Student: The target is a HEPN domain-containing protein.

Target sequence: MNDDYVKKWIMKAINDINISKHELVQPESEMVTDAICFHCQQSVEKFLKAYLVLKNIDIGKTHNLEFLLELCKKQDLDFGKIDVGNLSFYAVAVRYPDEFYMPSVQEAKECFKIASAVRDFVLRKLELDRDI

Starting minibinder: NKIEMLEYLVLYLKGSKRLAERFLDAYQKHGQGSEERIESLKKKIAILEIAIDFAKKELEKEEEAEQ

The two are predicted to dock like this:
């Protein structure tokens, strides 16, 4: 069922941002900042995909947040308010070890702020679009 | 249909260009990234600009043909 599938994407997106949230409470000297950014990027990806799945839009196999956001904006111009910043850049070290940049604690906190804003935005949109 | 596929292609190319722009900006901002990596991103952005232009022109042709 499409609703059950959308819920599965949402559940996984929430799991990702919660992992980042739990890591953010660690002492700064122990904090794994690239993992925080990675899970923030994964959370955002899954929230955007959940919206597109609800709208029956073919998302393909992509990790490109800017492309996913373009697809979302085509459906609802309100997504133009979302800025994913350099989230993909900060997350790349976990995915590609030869791309070597360790995010600062402040950059990891910014990634979490972005992911939290996307979470709140998408959850509100899913409720409104389903009611309308 | 071809119009829907071209619309999707334009969005894909725009997203790809925007992502490359984000990486280029981040590398330059942090004073990191090899000269080769930065040049590769610049070339990718230039190629994507050309591809977007071609895709938009083809989309325009298809939309006009429907009228």
């Amino acid at each position: 069922m499409n609703d059950d599938y959308v819920k599965k994407w949402i559940m996984k997106a929430i799991n990702d941002i919660n992992i980042s949230k739990h890591e953010l409470v660690q002492p700064e000297s122990e904090m794994v900042t690239d993992a925080i950014c990675f899970h923030c990027q994964q959370s955002v990806e899954k929230f955007l995909k959940a919206y597109l799945v609800l709208k029956n839009i073919d998302i393909g196999k992509t990790h490109n947040l800017e492309f996913l956001l373009e697809l979302c904006k085509k459906q609802d111009l309100d997504f133009g308010k979302i800025d994913v910043g350099n989230l993909s850049f900060y997350a790349v070290a976990v995915r590609y070890p030869d791309e070597f940049y360790m995010p600062s604690v402040q950059e990891a906190k910014e990634c979490f702020k972005i992911a939290s804003a996307v979470r709140d935005f998408v959850l509100r949109k899913l409720e409104l679009d389903r009611d309308i | 249909n071809k119009i829907e596929m071209l619309e999707y292609l334009v969005l894909y190319l725009k997203g790809s260009k925007r992502l490359a722009e984000r990486f280029l900006d981040a590398y330059q901002k942090h004073g990191q990234g090899s000269e080769e990596r930065i040049e590769s991103l610049k070339k990718k952005i230039a190629i994507l600009e050309i591809a977007i232009d071609f895709a938009k022109k083809e989309l325009e042709k298809e939309e006009e043909a429907e009228q």

Every structure here, and every gain, loss or tie, is a computational estimate rather than a measurement. What does Ala26→Trp/Tyr27→Asn/His30→Val do to the binder?

Tutor: It is far inferior to the start by the score, and cannot be placed reliably on the target. Originally, Ala26 and Tyr27 rest against target Phe89, Tyr27 hydrogen-bonds to Glu99, and His30 to Tyr90 and Tyr101. Valine cannot make such bonds, and tryptophan may crowd the site.

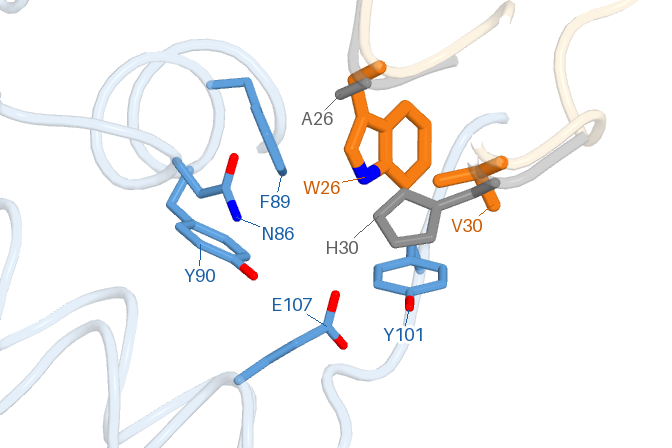
Ala26→Trp/His30→Val near target Phe89, Tyr90 and Tyr101, with old side chains gray, new ones orange and target residues blue. The close-ups each come from a single predicted structure, whose polar contacts are dashed; the text goes by what most predictions agree on, which may be fewer bonds.

Student: And Leu11→Pro/Arg18→Glu/Arg22→Lys/Gln32→Asn?

Tutor: By the score, this is inferior. Glu18 puts negative charge near target Glu70, and Lys22 keeps arginine's salt bridge to Glu66 but not Asp83. Asn32 trades contact with target Tyr101 for a hydrogen bond to the Glu99 backbone. Pro11 still touches the target but may distort the binder's first helix.

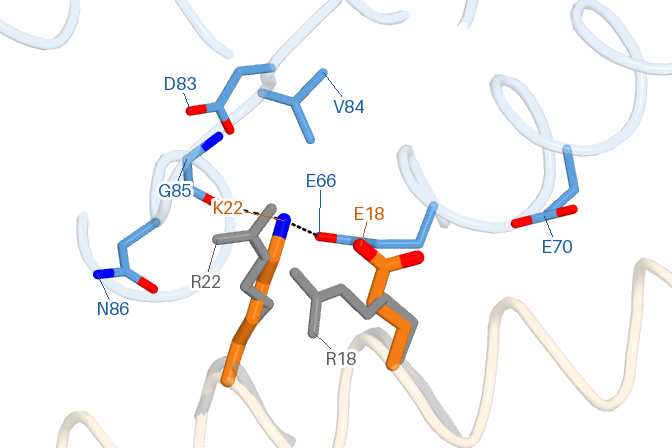
Arg22→Lys/Arg18→Glu beside target Glu66, Glu70 and Asp83.

Student: What about Phe23→Leu/Ala26→Ser/His30→Leu/Arg37→Phe?

Tutor: The score rates it far inferior, and its position is uncertain. Phe23 normally covers target Ser88, Phe89 and Val92, while Arg37 pairs with Glu99. Giving up that ring, that charge and His30's hydrogen bonds could all contribute.

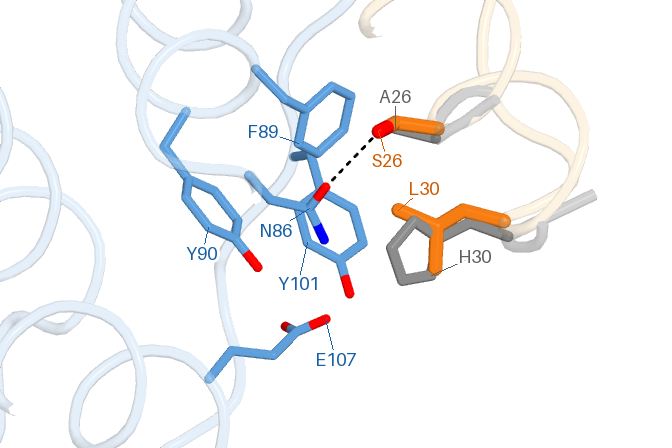
His30→Leu/Ala26→Ser near target Phe89, Tyr90 and Tyr101.

Student: How does Glu7→Arg/Tyr12→Glu/Arg22→Gln/Ala26→Lys fare?

Tutor: It is far inferior by the score, with no dependable binding arrangement. Glu7 pairs with target Lys74, which arginine would probably repel. Neutral glutamine also cannot replace Arg22's salt bridges to target Glu66 and Asp83.

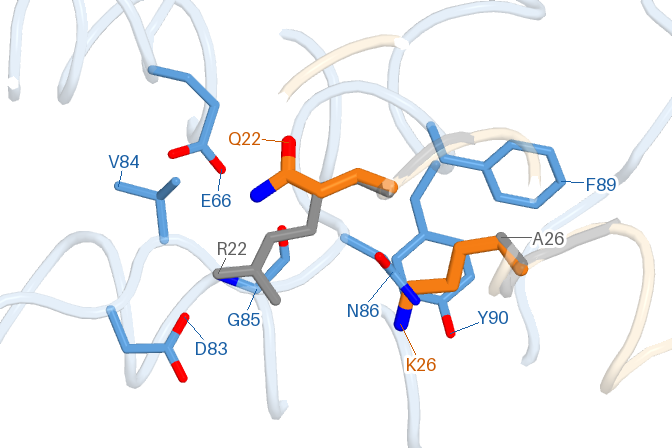
Arg22→Gln/Ala26→Lys laid onto the earlier pose, near target Glu66, Asp83 and Phe89.

Student: Suppose the step is Lys14→Leu/Arg18→Phe/Arg22→Ser?

Tutor: That comes out far inferior by the score. Leu14, like lysine, only grazes target Glu70, and Phe18 lies against Glu66 and Glu70. Ser22 hydrogen-bonds to the target's Gly85 backbone and Asn86, but the salt bridges disappear. Stripping positive charge from beside this acidic patch is a plausible cause.

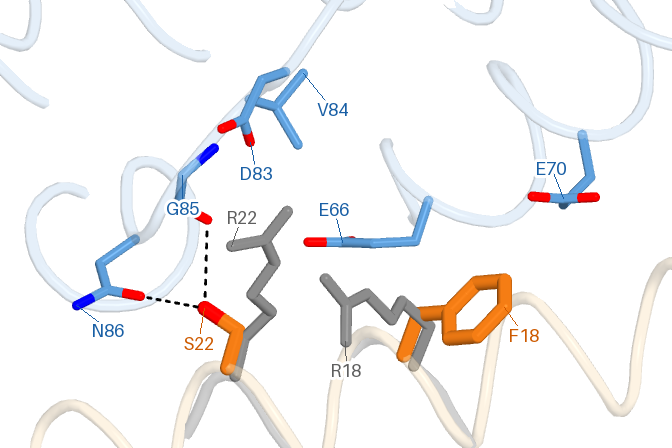
Arg22→Ser/Arg18→Phe near target Glu66, Glu70 and Gly85.

Student: What happens with Leu11→Gln/Leu19→Phe/Gln32→Leu/Arg37→Phe?

Tutor: By the score it is far inferior, and no trustworthy complex emerges. Leu11 sits against target Phe67, Glu70 and Lys74, where polar glutamine may fit poorly. A ring replaces Leu19 beside target Asn64, and Arg37's pairing with Glu99 is again forfeited.

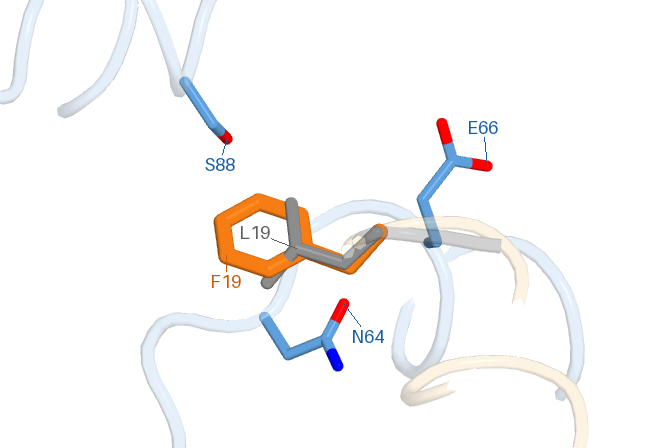
Leu19→Phe laid onto the earlier pose, near target Asn64, Glu66 and Ser88.

Student: And Gly15→Phe/Phe23→Ile/Tyr27→Met/His30→Leu?

Tutor: This variant is far inferior by the score, without a credible placement. Gly15 approaches closely enough for its backbone to hydrogen-bond to target Asn64, so a ring may not fit. The other changes remove the binder's rings around target Phe89 and Tyr101.

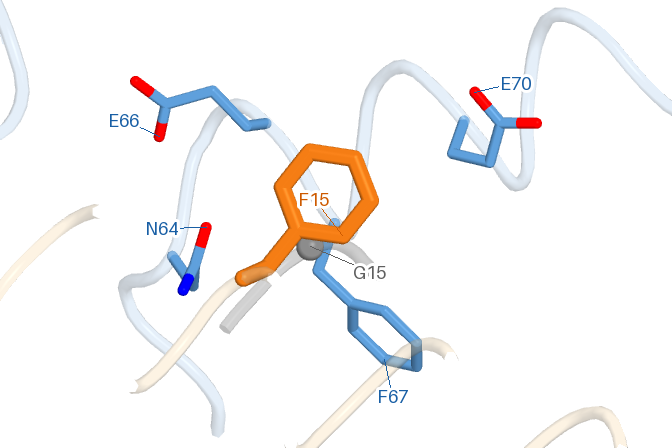
Gly15→Phe near target Asn64, Glu66, Phe67 and Glu70.

Student: What of Lys14→Pro/Leu19→Trp/Phe23→Ile/Tyr27→Gln?

Tutor: The score makes it far inferior, and the docking is unresolved. Lys14 scarcely meets the target, but proline there could disrupt the helix. Tryptophan adds bulk near target Asn64, while both aromatic partners of target Phe89 go.

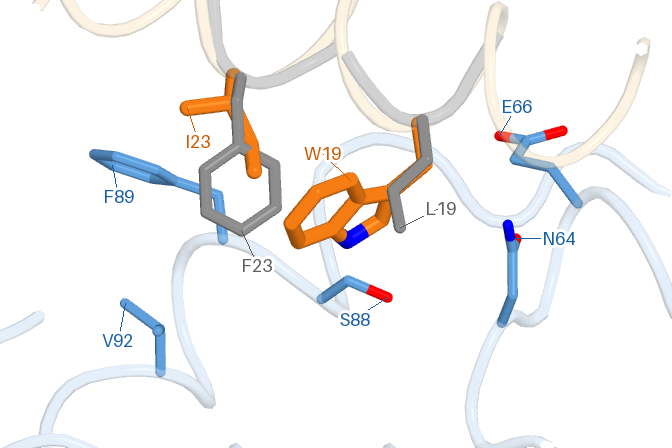
Leu19→Trp/Phe23→Ile laid onto the earlier pose, near target Asn64, Phe89 and Val92.

Student: How about Leu11→Arg/Tyr12→Phe/Phe23→Asn/Arg37→Ser?

Tutor: It proves far inferior by the score, with no reliable model of the complex. Phenylalanine could preserve Tyr12's contact with target Phe67. However, Arg11 would bring positive charge near target Lys74, and Asn23 offers little nonpolar surface to Phe89 and Val92.

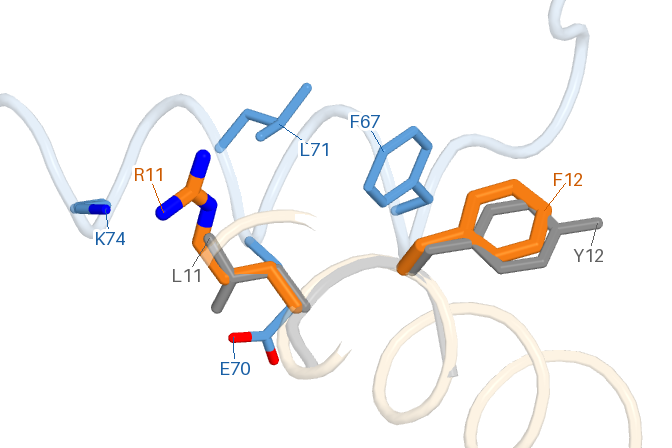
Leu11→Arg/Tyr12→Phe laid onto the earlier pose, near target Phe67 and Lys74.

Student: What does Ser16→Asn/Leu19→Arg/Arg22→Lys/Ala26→Met give?

Tutor: It is superior by the score and becomes the best design so far, carrying all these changes forward. Where alanine touches only target Phe89, flexible Met26 also reaches Asn86 and Tyr90. Residue 19 shifts its contact from target Asn64 to acidic Glu66, Lys22 keeps the Glu66 salt bridge, and Asn16 merely brushes Asn64. The added packing and charge may outweigh the lost bonds to target Asp83, Asn64 and Tyr90, though no change is tested alone.

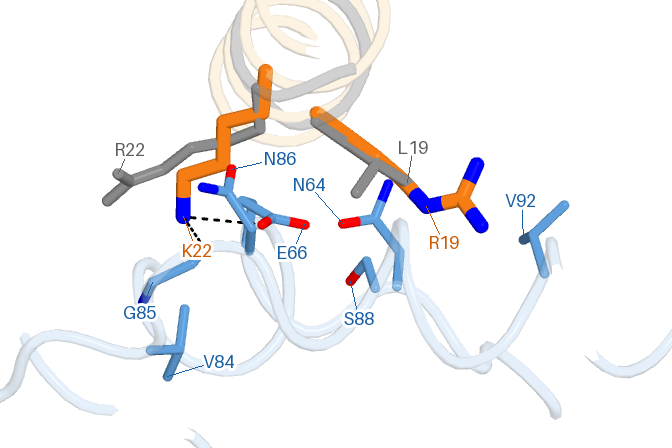
Arg22→Lys/Leu19→Arg near target Asn64, Glu66 and Gly85.

Student: From there, Leu11→Phe/Arg18→Met/Met26→Phe?

Tutor: The result is far inferior by the score, and cannot be positioned with confidence. Rigid rings may fit poorly where Leu11 meets target Glu70 and Lys74, and where Met26 meets Phe89 and Tyr90. Met18 also removes a positive charge beside target Glu66.

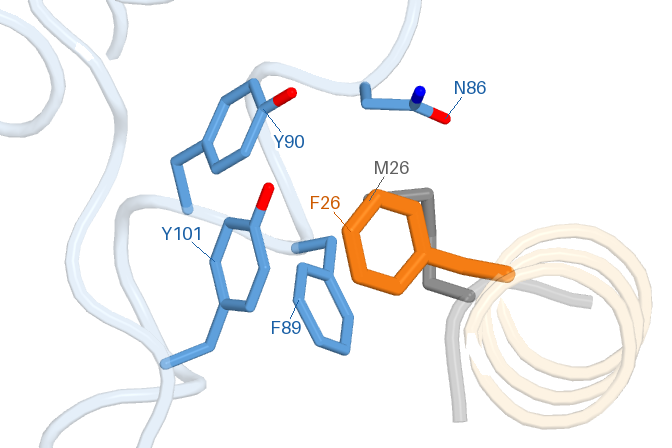
Met26→Phe near target Asn86, Phe89 and Tyr90.

Student: And Leu11→Ile/Lys22→His/Phe23→Met/Met26→Leu?

Tutor: By the score, it is far inferior to the best design so far, with no convincing fit. Mostly neutral histidine is unlikely to sustain Lys22's salt bridge to target Glu66. The other changes stay nonpolar but alter shape, which may matter around target Phe89.

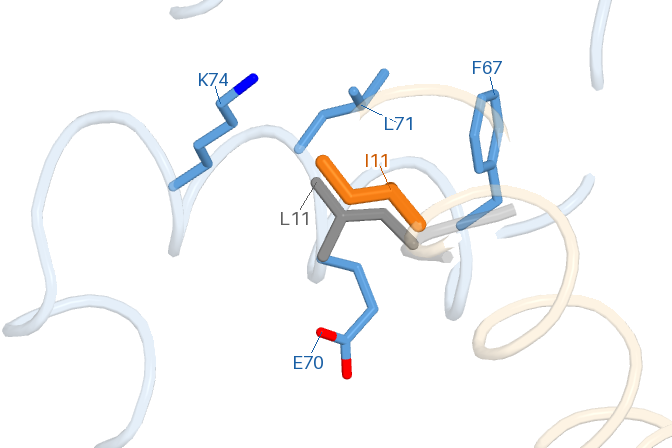
Leu11→Ile near target Phe67, Glu70, Leu71 and Lys74.

Student: What comes of Leu11→Lys/Lys22→Asp/Phe23→Tyr/Gln32→Lys?

Tutor: It ranks as far inferior by the score, and its binding mode is unclear. Asp22 would face target Glu66, and Lys11 target Lys74, both like-charge pairings. Tyr23 also adds a hydroxyl near nonpolar target Val92.

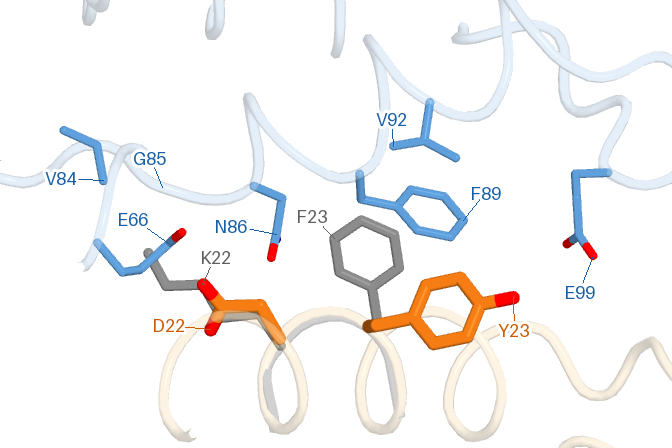
Phe23→Tyr/Lys22→Asp laid onto the earlier pose, near target Glu66, Phe89 and Val92.

Student: How does Glu7→Tyr/Leu11→Val/Arg19→Trp/Tyr27→Lys compare?

Tutor: The score finds it far inferior, with no secure placement. It gives up Glu7's salt bridge to target Lys74, Arg19's charge beside Glu66 and Tyr27's ring against Phe89. Any of these could be responsible.

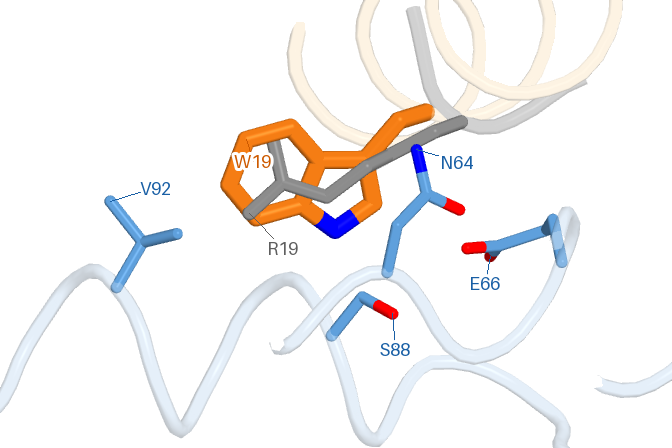
Arg19→Trp near target Asn64, Glu66, Ser88 and Val92.

Student: And Tyr12→Glu/Lys14→Ile/Gln32→Ile?

Tutor: This one is superior by the score, making it the best design so far. Ile32 keeps glutamine's contact with target Tyr101 and adds Phe89, a good chemical match for a nonpolar side chain. Ile14 settles against target Glu70, which lysine only skims, and Glu12 still touches Phe67. Elsewhere, binder Tyr8 gains a hydrogen bond to the target's Asp58 backbone, Asn16 gains one to Asn64, and Leu11 regains contact with Phe67. Credit belongs to the set, which all carries forward.

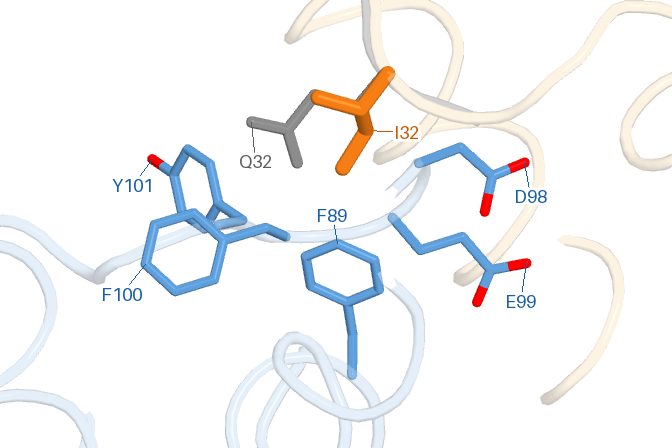
Gln32→Ile near target Phe89, Glu99 and Tyr101.

Student: What about Glu7→Arg/Tyr8→Trp/Gly15→Leu/Tyr27→Phe?

Tutor: It is far inferior by the score, and the predicted arrangement is unreliable. The hydroxyls of Tyr8 and Tyr27 go, probably along with their hydrogen bonds to target Asp58 and Glu99. Arg7 would again face target Lys74, and Leu15 may crowd a close approach.

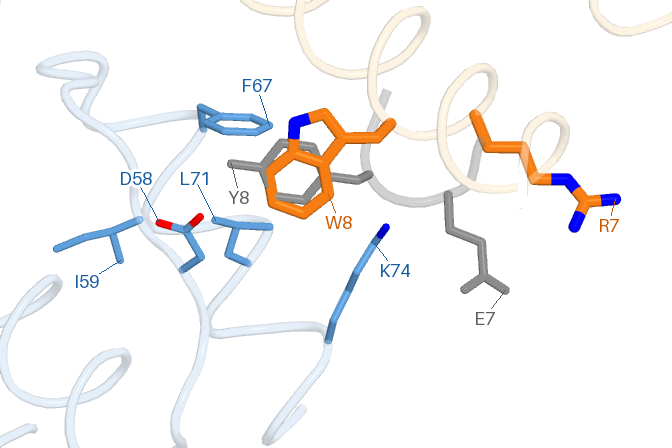
Tyr8→Trp/Glu7→Arg near target Asp58, Phe67, Leu71 and Lys74.

Student: And Glu12→Tyr/Asn16→Ser/Arg19→Gln/Lys22→Arg?

Tutor: By the score, that is inferior. Tyr12 keeps the contact with target Phe67, and Arg22 restores the Asp83 salt bridge. But Ser16 loses the hydrogen bond to target Asn64, and Gln19 rests on Asn64 instead of touching Glu66 and bonding to Ser88. The extra salt bridge apparently does not compensate.

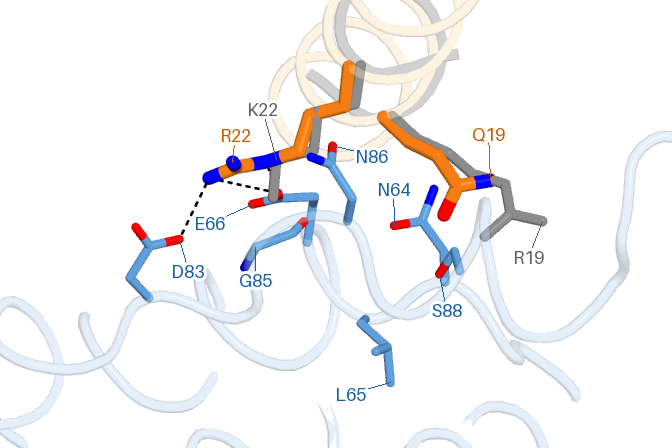
Lys22→Arg/Arg19→Gln near target Asn64, Glu66, Asp83 and Ser88.

Student: What does Met5→Glu/Val10→Ile/Leu48→Asn/Glu49→Gln do?

Tutor: It is superior by the score, and these changes are kept. None of these positions touches the target consistently, before or after, and binder Arg19 loses its hydrogen bond to target Ser88. The contacts do not explain the gain.

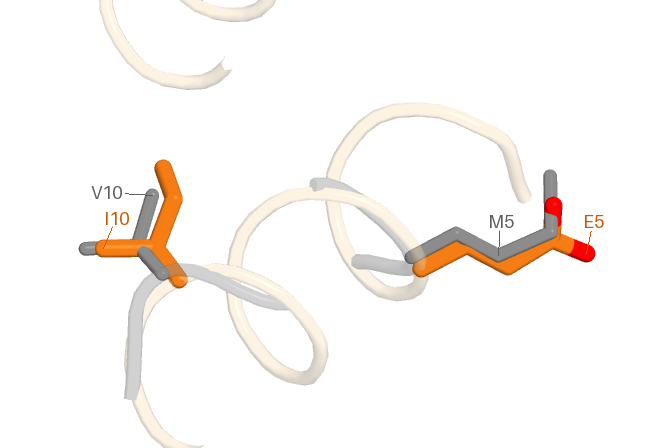
Met5→Glu/Val10→Ile, with no target residue close enough to draw.

Student: Which design is best overall?

Tutor: That one. It is far superior to the start by the score, and its interface is predicted with confidence.

Final sequence: NKIEELEYLILELIGNKRRAEKFLDMYQKHGIGSEERIESLKKKIAINQIAIDFAKKELEKEEEAEQ

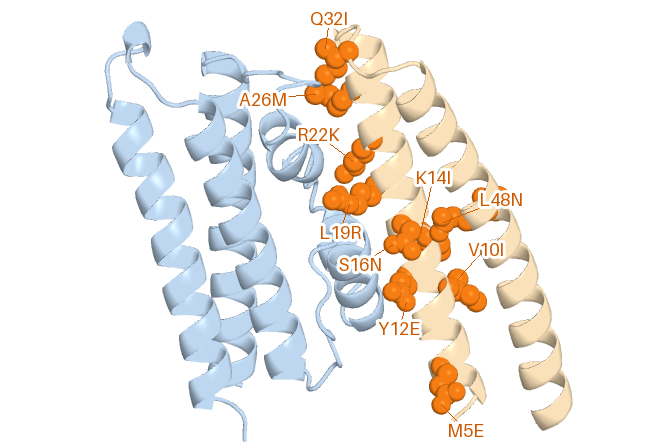
The final complex, with the target pale blue, the binder pale orange and side chains that differ from the start as orange spheres.

Student: So what does this target want from a binder?

Tutor: The predictions favor a helix that spans two aromatic patches and matches the charges along the way. At target Phe67 and Leu71, they favor binder Tyr8 and Leu11, with acidic Glu7 pairing with target Lys74. In the middle, they favor long, positive side chains at binder positions 18, 19 and 22 around target Glu66, with Ile14 against Glu70 and Asn16 bonding to Asn64. Around target Phe89, Tyr90 and Tyr101, they favor aromatic Phe23, flexible Met26, nonpolar Ile32, and the hydrogen-bonding rings of Tyr27 and His30.

They disfavor like charges facing target Glu66, Glu70 or Lys74, proline within the helix, bulk at binder position 15, and replacing Leu11, Phe23, Tyr27 or His30. Since every step combines changes, each single-position preference remains an inference.